Designing a Minibinder Against an Immunity Repressor

A surface that mixes oily side chains with charged ones poses a chemical problem: a binder must cover the nonpolar parts closely without stranding a charge away from water or a partner. Here that surface is a mostly helical site on an immunity repressor, and the binder has 89 residues.

Target sequence, possibly one domain of the protein: MDDYGKRFGDAVAAELRAQRARKRITFDALAAQTGLAKTTVLNYLNGHRDIPMPAFFDLCRALDVSPRAIFLAAQDAIEDQ

Starting binder: SEEEEAEEAVEEAERKMREAIELAKKVEGDAEEAKRIIRAAQGAFNFWFPGEGSEESEEEVPPEQVKEGAREISSMLSSAIKLLEKKLQ

The binder initially lays its second helix against the target's Phe8, Phe71, Leu72 and Gln75, and its third against Pro54, Phe57, Pro67 and Arg68. Each design makes one or more swaps in the parent, meaning the best binder so far. All structures and binding changes here are computed, and none is measured in the lab.

Design 1. Consider E68V+S75Y, both in the binder's third helix. Does the pair raise, lower, or preserve binding? Prediction: it lowers it. In the parent, binder Glu68 rests on target Phe57 and forms a salt bridge with target Arg61, while binder Ser75 hydrogen-bonds to target Arg68. The new valine only grazes Phe57, and the tyrosine hardly reaches the arginine. Giving up polar contacts for so little packing probably explains the loss, though neither swap can be blamed alone.

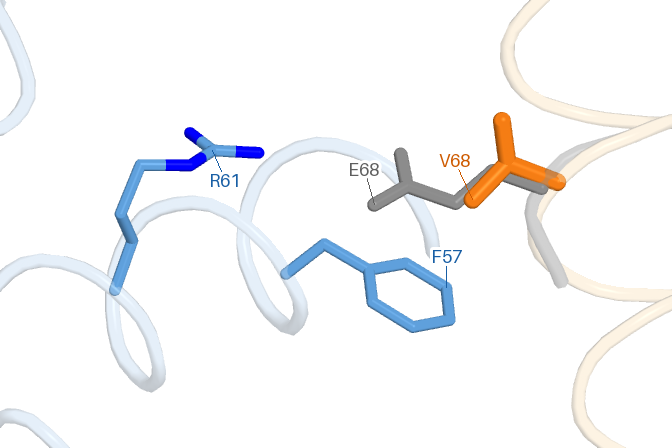
The E68V swap near target Phe57 and Arg61, with the old side chain gray, the new one orange and target residues blue. In every panel, a dashed line is a polar contact in that particular model; the description keeps to bonds found in a majority of the models.

Design 2. Does R39K, in the second helix, help or harm binding? Prediction: neither, really. Like the arginine it replaces, the binder's lysine lies against target Gln75 and pairs with target Glu79. Both side chains are long, flexible and positive, so they appear interchangeable here. The parent stays.

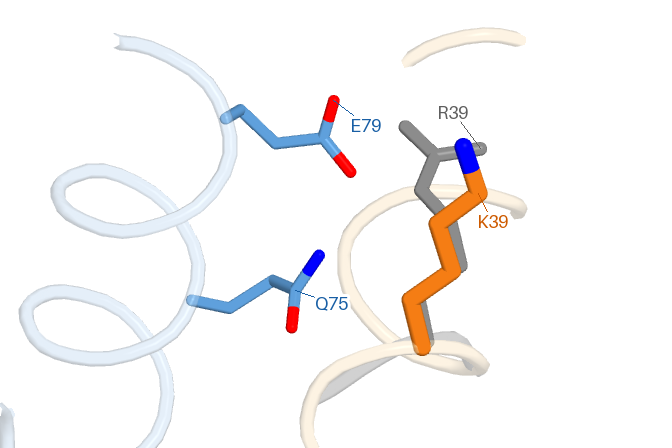
The R39K swap with target Gln75 and Glu79.

Design 3. Would the E72I variant bind less well than the parent? Prediction: no, it would bind better. Binder Glu72, in the third helix, sits on target Phe57 and Pro67 and pairs with target Arg68. Isoleucine gives up the salt bridge but keeps both nonpolar neighbors, and binder Trp48 and Gln65 also settle onto Phe57, while a few second-helix contacts lapse. A branched hydrocarbon likely suits these two rings better than a carboxylate, which is costly to shield from water. E72I is carried forward.

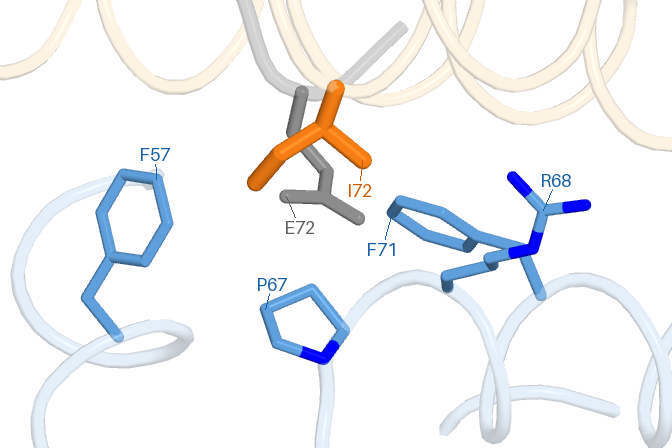
The E72I swap among target Phe57, Pro67, Arg68 and Phe71.

Design 4. Take F47M+S79E, one swap in each contacting helix. Does binding rise, fall, or hold? Prediction: it rises greatly. Binder Phe47 lies against target Phe8, Phe56 and Phe71. Methionine leaves Phe56, keeps the other two and reaches target Gly9 and Val12, perhaps because a flexible chain follows the surface better than a rigid ring. At binder position 79, glutamate turns serine's hydrogen bond with target Arg68 into a salt bridge. The credit cannot be divided from this design, and both swaps enter the parent.

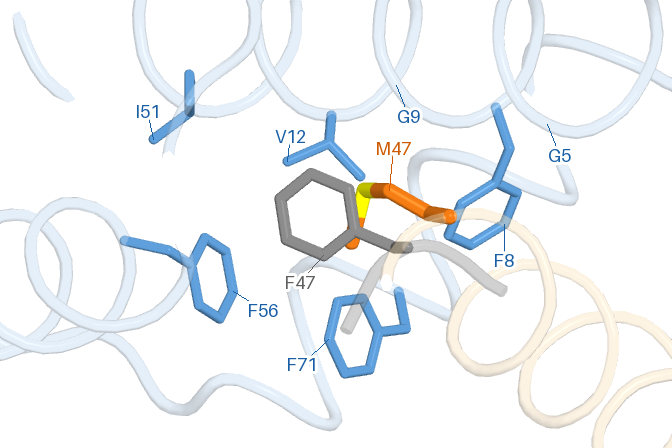
The F47M swap with target Gly5, Phe8, Gly9, Val12, Ile51, Phe56 and Phe71.

Design 5. Is V66D, in the third helix, a help or a harm? Prediction: a large harm. Valine and aspartate alike only brush target Met53, so the direct contact explains little. Elsewhere, binder Met47 loses target Phe8 and Gly9, and binder Val61 loses Met53. Putting a charge in place of a hydrophobic side chain may disturb the binder's own packing and shift those residues. Val66 stays.

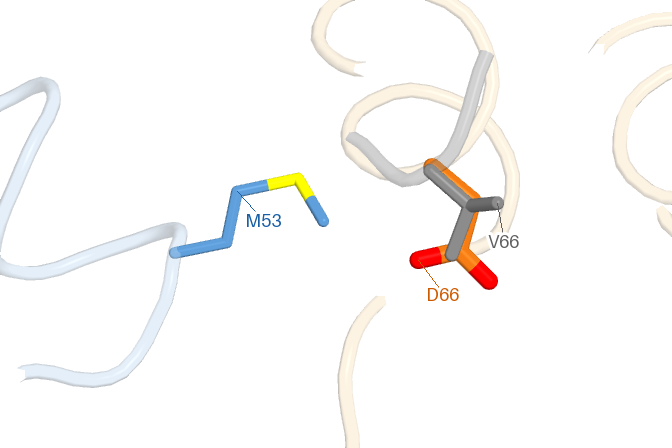
The V66D swap near target Met53.

Design 6. Would R36L leave the binder with a weaker hold than the parent's? Prediction: no, it would bind about as well. Binder Arg36, in the second helix, lies along target Leu72 and Asp76 and forms a salt bridge with the aspartate. Leucine meets target Gln75 instead, while binder Ile37 and Met76 move onto Leu72. Either the new packing compensates or the salt bridge contributes little. The swap is not kept.

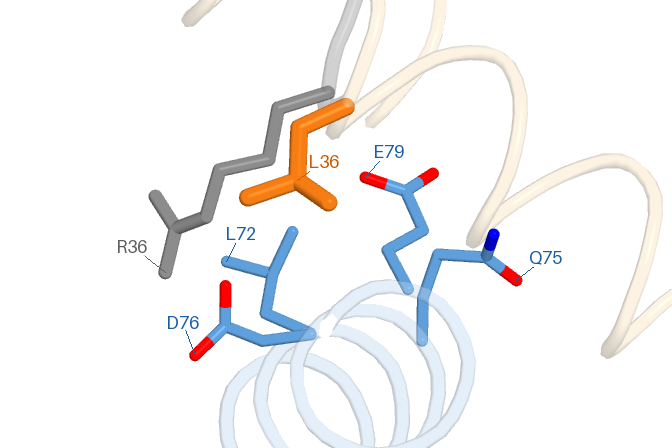
The R36L swap with target Leu72, Gln75, Asp76 and Glu79.

Design 7. Consider Q65H+E79Q, both in the third helix. Is binding raised, lowered, or preserved? Prediction: lowered. Binder Gln65 covers target Pro54 and Phe57, whereas histidine keeps only the proline. Neutral glutamine at binder position 79 cannot form a salt bridge and scarcely meets target Arg68, which now hydrogen-bonds to binder Ser75. Either the lost packing or the lost charge could be responsible, and the parent stands.

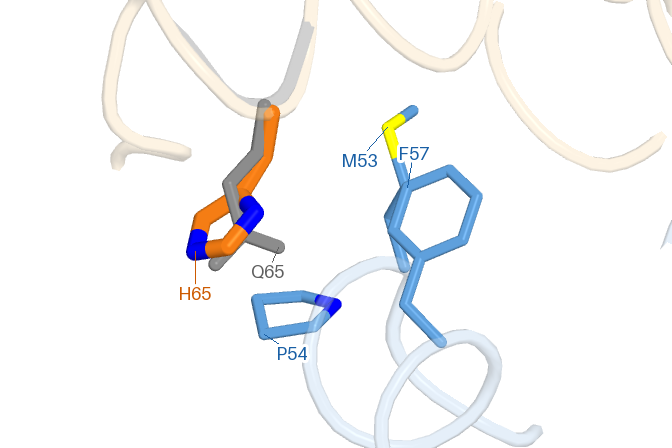
The Q65H swap with target Met53, Pro54 and Phe57.

Design 8. Does A40S, in the second helix, help or harm? Prediction: it harms. The binder's alanine and its serine replacement touch the same target residues, Phe71, Leu72 and Gln75, so the contacts alone do not explain the drop. A plausible reason is that the hydroxyl enters a close, largely nonpolar space and gains no hydrogen bond to the target in return. Ala40 remains.

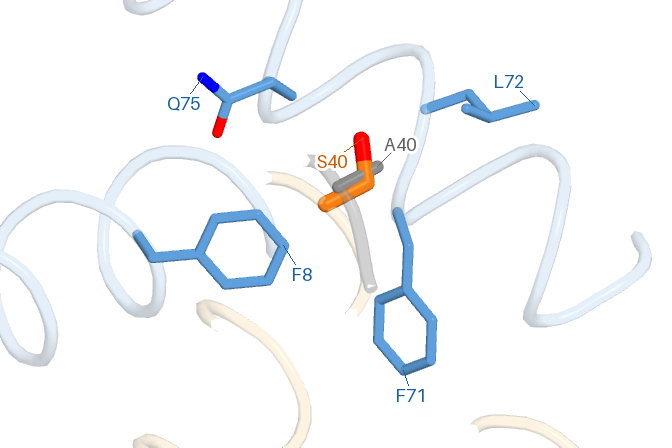
The A40S swap among target Phe8, Phe71, Leu72 and Gln75.

Design 9. Would the E79K variant bind less well than the parent? Prediction: yes, far less well. Binder Glu79 pairs with target Arg68, but lysine carries the same charge as that arginine and finds no lasting partner. Binder Ala40 also slips off target Phe71. This parent seems to depend on the salt bridge, or to tolerate a positive charge here poorly. The glutamate stays.

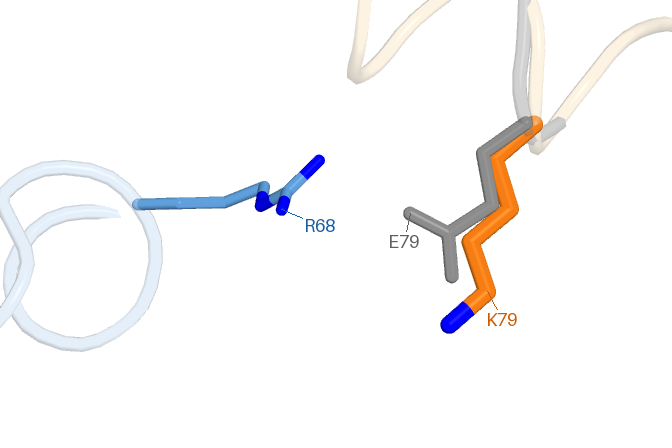
The E79K swap near target Arg68.

Design 10. Take A44Y, in the second helix. Does it strengthen, weaken, or preserve binding? Prediction: it weakens it severely. Binder Ala44 sits directly against target Phe71. With tyrosine there, the binder cannot be placed on the target with confidence, so no new contacts can be trusted. The likely cause is that a space suited to a methyl group cannot take a phenol ring. The swap is dropped.

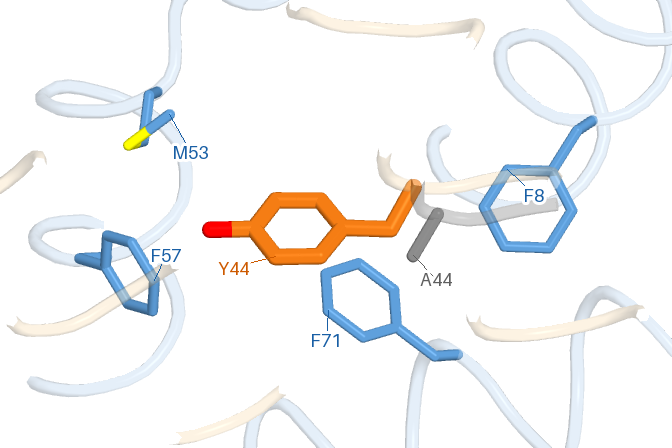
The A44Y swap with target Phe8, Met53, Phe57 and Phe71.

Design 11. Does Q42F, also in the second helix, help or harm the binder? Prediction: neither. Binder Gln42 has no consistent contact with the target, and phenylalanine reaches target Tyr4. Aromatic rings often pair well, but this contact may be too peripheral to matter. The parent is unchanged.

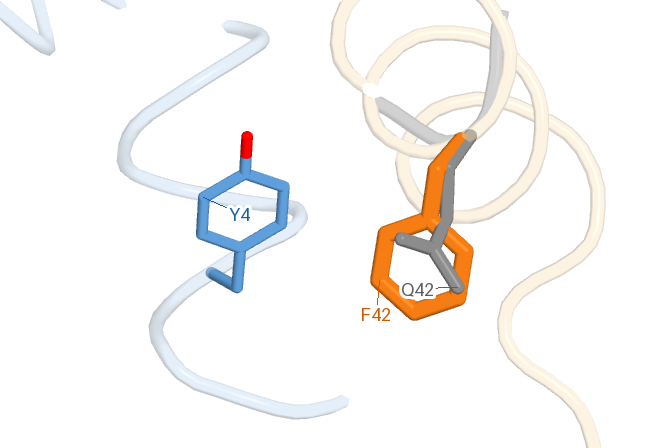
The Q42F swap beside target Tyr4.

Design 12. Would G69M, in the third helix, bind less well than the parent? Prediction: no, it would bind better. Binder Gly69 has no side chain and only skims target Met53 and Phe57. Methionine nestles against both and extends to target Phe56 and Phe71. Binder Met47 and Trp48 let go of Phe71 and Phe57 respectively, and Trp48 regains a hydrogen bond to the backbone of target Ile51. The methionine appears to fill a hydrophobic hollow, and it should also favor the helix more than glycine does. G69M joins the parent.

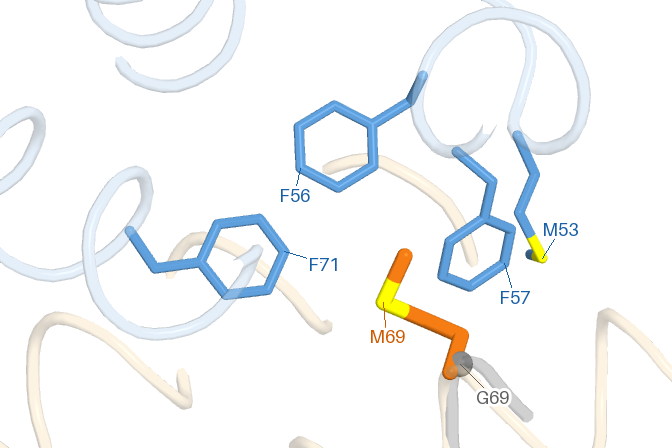
The G69M swap among target Met53, Phe56, Phe57 and Phe71.

Design 13. Consider A40G. Does binding go up, go down, or stay level? Prediction: it stays about level. Binder Ala40 presses on target Phe71, Leu72 and Gln75, while glycine makes only glancing contact with Phe8, Phe71 and Gln75. Together with A40S, this suggests that losing the methyl group costs less than adding a hydroxyl, although the two swaps have different parents. Alanine is retained.

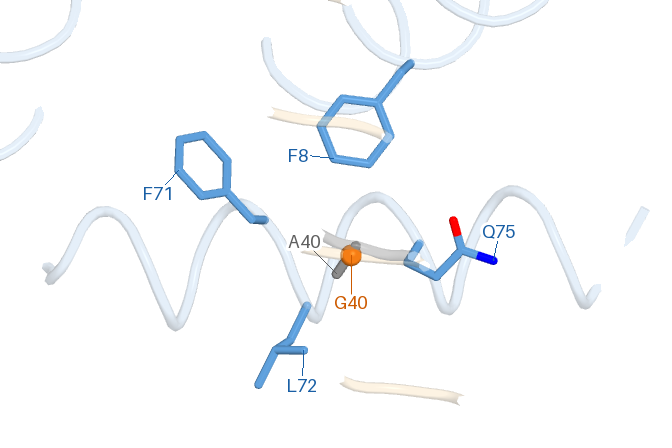
The A40G swap with target Phe8, Phe71, Leu72 and Gln75.

Design 14. Does E79K help or harm now that the parent carries Met69? Prediction: neither, really. As in design 9, the binder's lysine loses the salt bridge to target Arg68 and has no steady partner. This time binder Ser75 hydrogen-bonds to that arginine. The substitute bond, or the added packing from Met69, may make the ion pair dispensable. A swap's cost can evidently depend on the rest of the interface. Binder Glu79 stays.

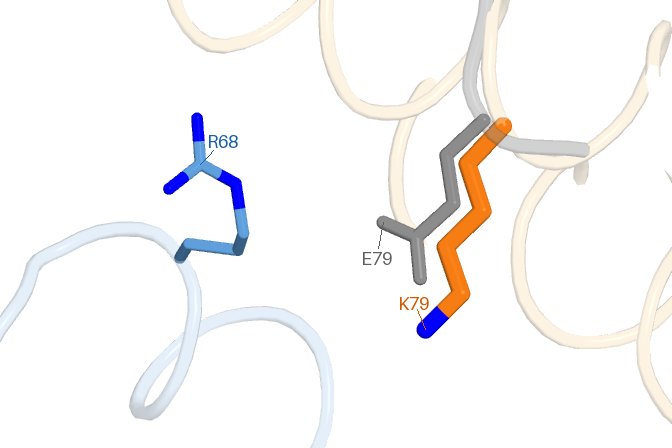
The E79K swap in the Met69 parent, near target Arg68.

Design 15. Would I37V+A44K, both in the second helix, bind less well than the parent? Prediction: yes, far less well. In the parent, binder Ile37 just brushes target Leu72, and binder Ala44 rests on target Phe71. The variant has no reliable modelled placement on the target. A long, charged lysine in alanine's tight space is the likelier culprit, given A44Y, but the valine is not tested alone. Neither swap is kept.

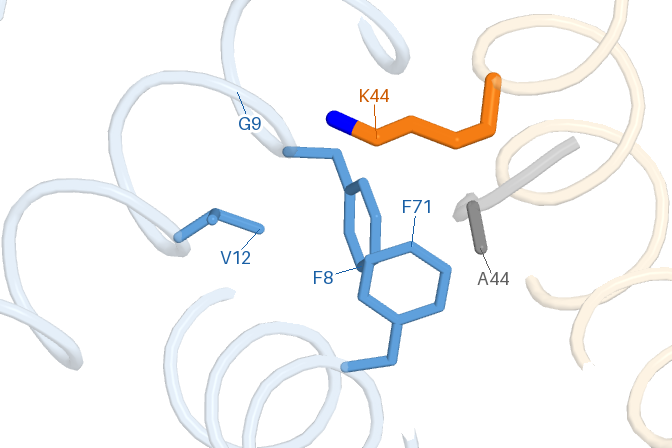
The A44K swap with target Phe8, Gly9, Val12 and Phe71.

Design 16. Take E68R+E85K, two charge reversals in the third helix. Do they raise, lower, or preserve binding? Prediction: they preserve it. In this parent, binder Glu68 lies on target Phe57 without its earlier salt bridge. Arginine keeps that packing despite coming near the like charge of target Arg61. Binder position 85 makes no regular target contact with either side chain. Charge seems to matter little at these positions, and the parent stays.

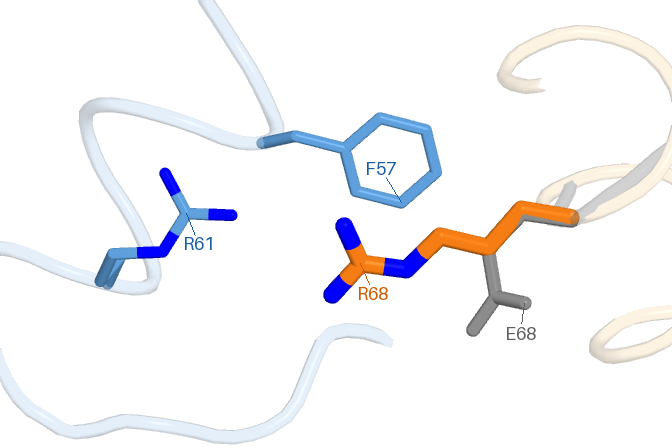
The E68R swap with target Phe57 and Arg61.

Design 17. Is R39Y a help or a harm? Prediction: neither. Binder Arg39 lies against target Gln75, pairs with target Glu79 and makes a backbone hydrogen bond with target Tyr4. Tyrosine keeps only the Gln75 contact. As with R39K, the outcome hardly moves, suggesting that the polar links here add little. The swap is not adopted.

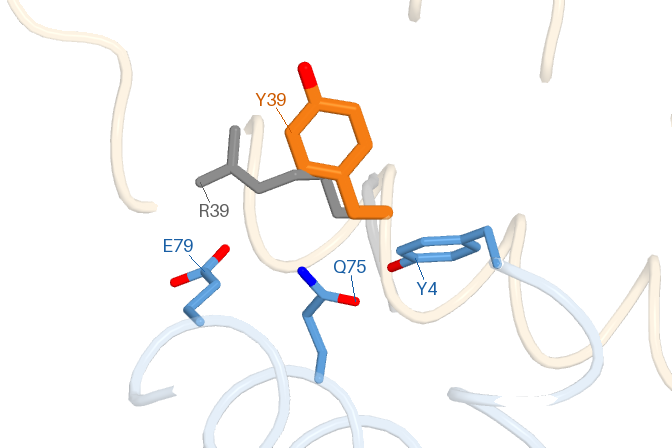
The R39Y swap with target Tyr4, Gln75 and Glu79.

The best binder overall is design 12, which carries F47M+G69M+E72I+S79E. It is predicted to bind far better than the starting binder, with a confidently modelled interface.

Final binder: SEEEEAEEAVEEAERKMREAIELAKKVEGDAEEAKRIIRAAQGAFNMWFPGEGSEESEEEVPPEQVKEMARIISSMLSEAIKLLEKKLQ

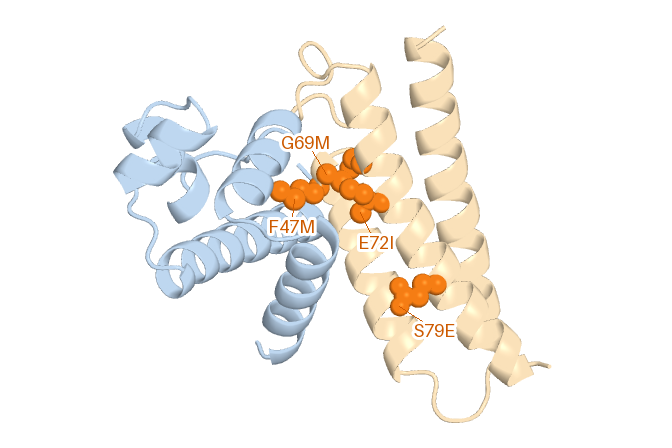
The final complex, with the target pale blue, the binder pale orange and the side chains that differ from the start as orange spheres.

The predictions favor close hydrophobic coverage of the target's Met53, Phe56, Phe57, Pro67 and Phe71. The clearest support is for a long, flexible methionine at binder position 69 and a branched isoleucine at 72. Binder Met47 covers target Phe8, Gly9 and Val12, though its benefit is seen only together with S79E. Binder Trp48 and Met76 also meet target Phe71 in the model, but neither is varied.

Binder positions 40 and 44 favor small side chains, with alanine serving at both. An acid at binder position 79 complements target Arg68, although it seems to matter much less once Met69 is present. Binder positions 36, 39 and 42 tolerate the swaps tried without a predicted gain. The predictions argue against a hydroxyl at 40, bulk at 44, and an acid in place of the binder's Val66.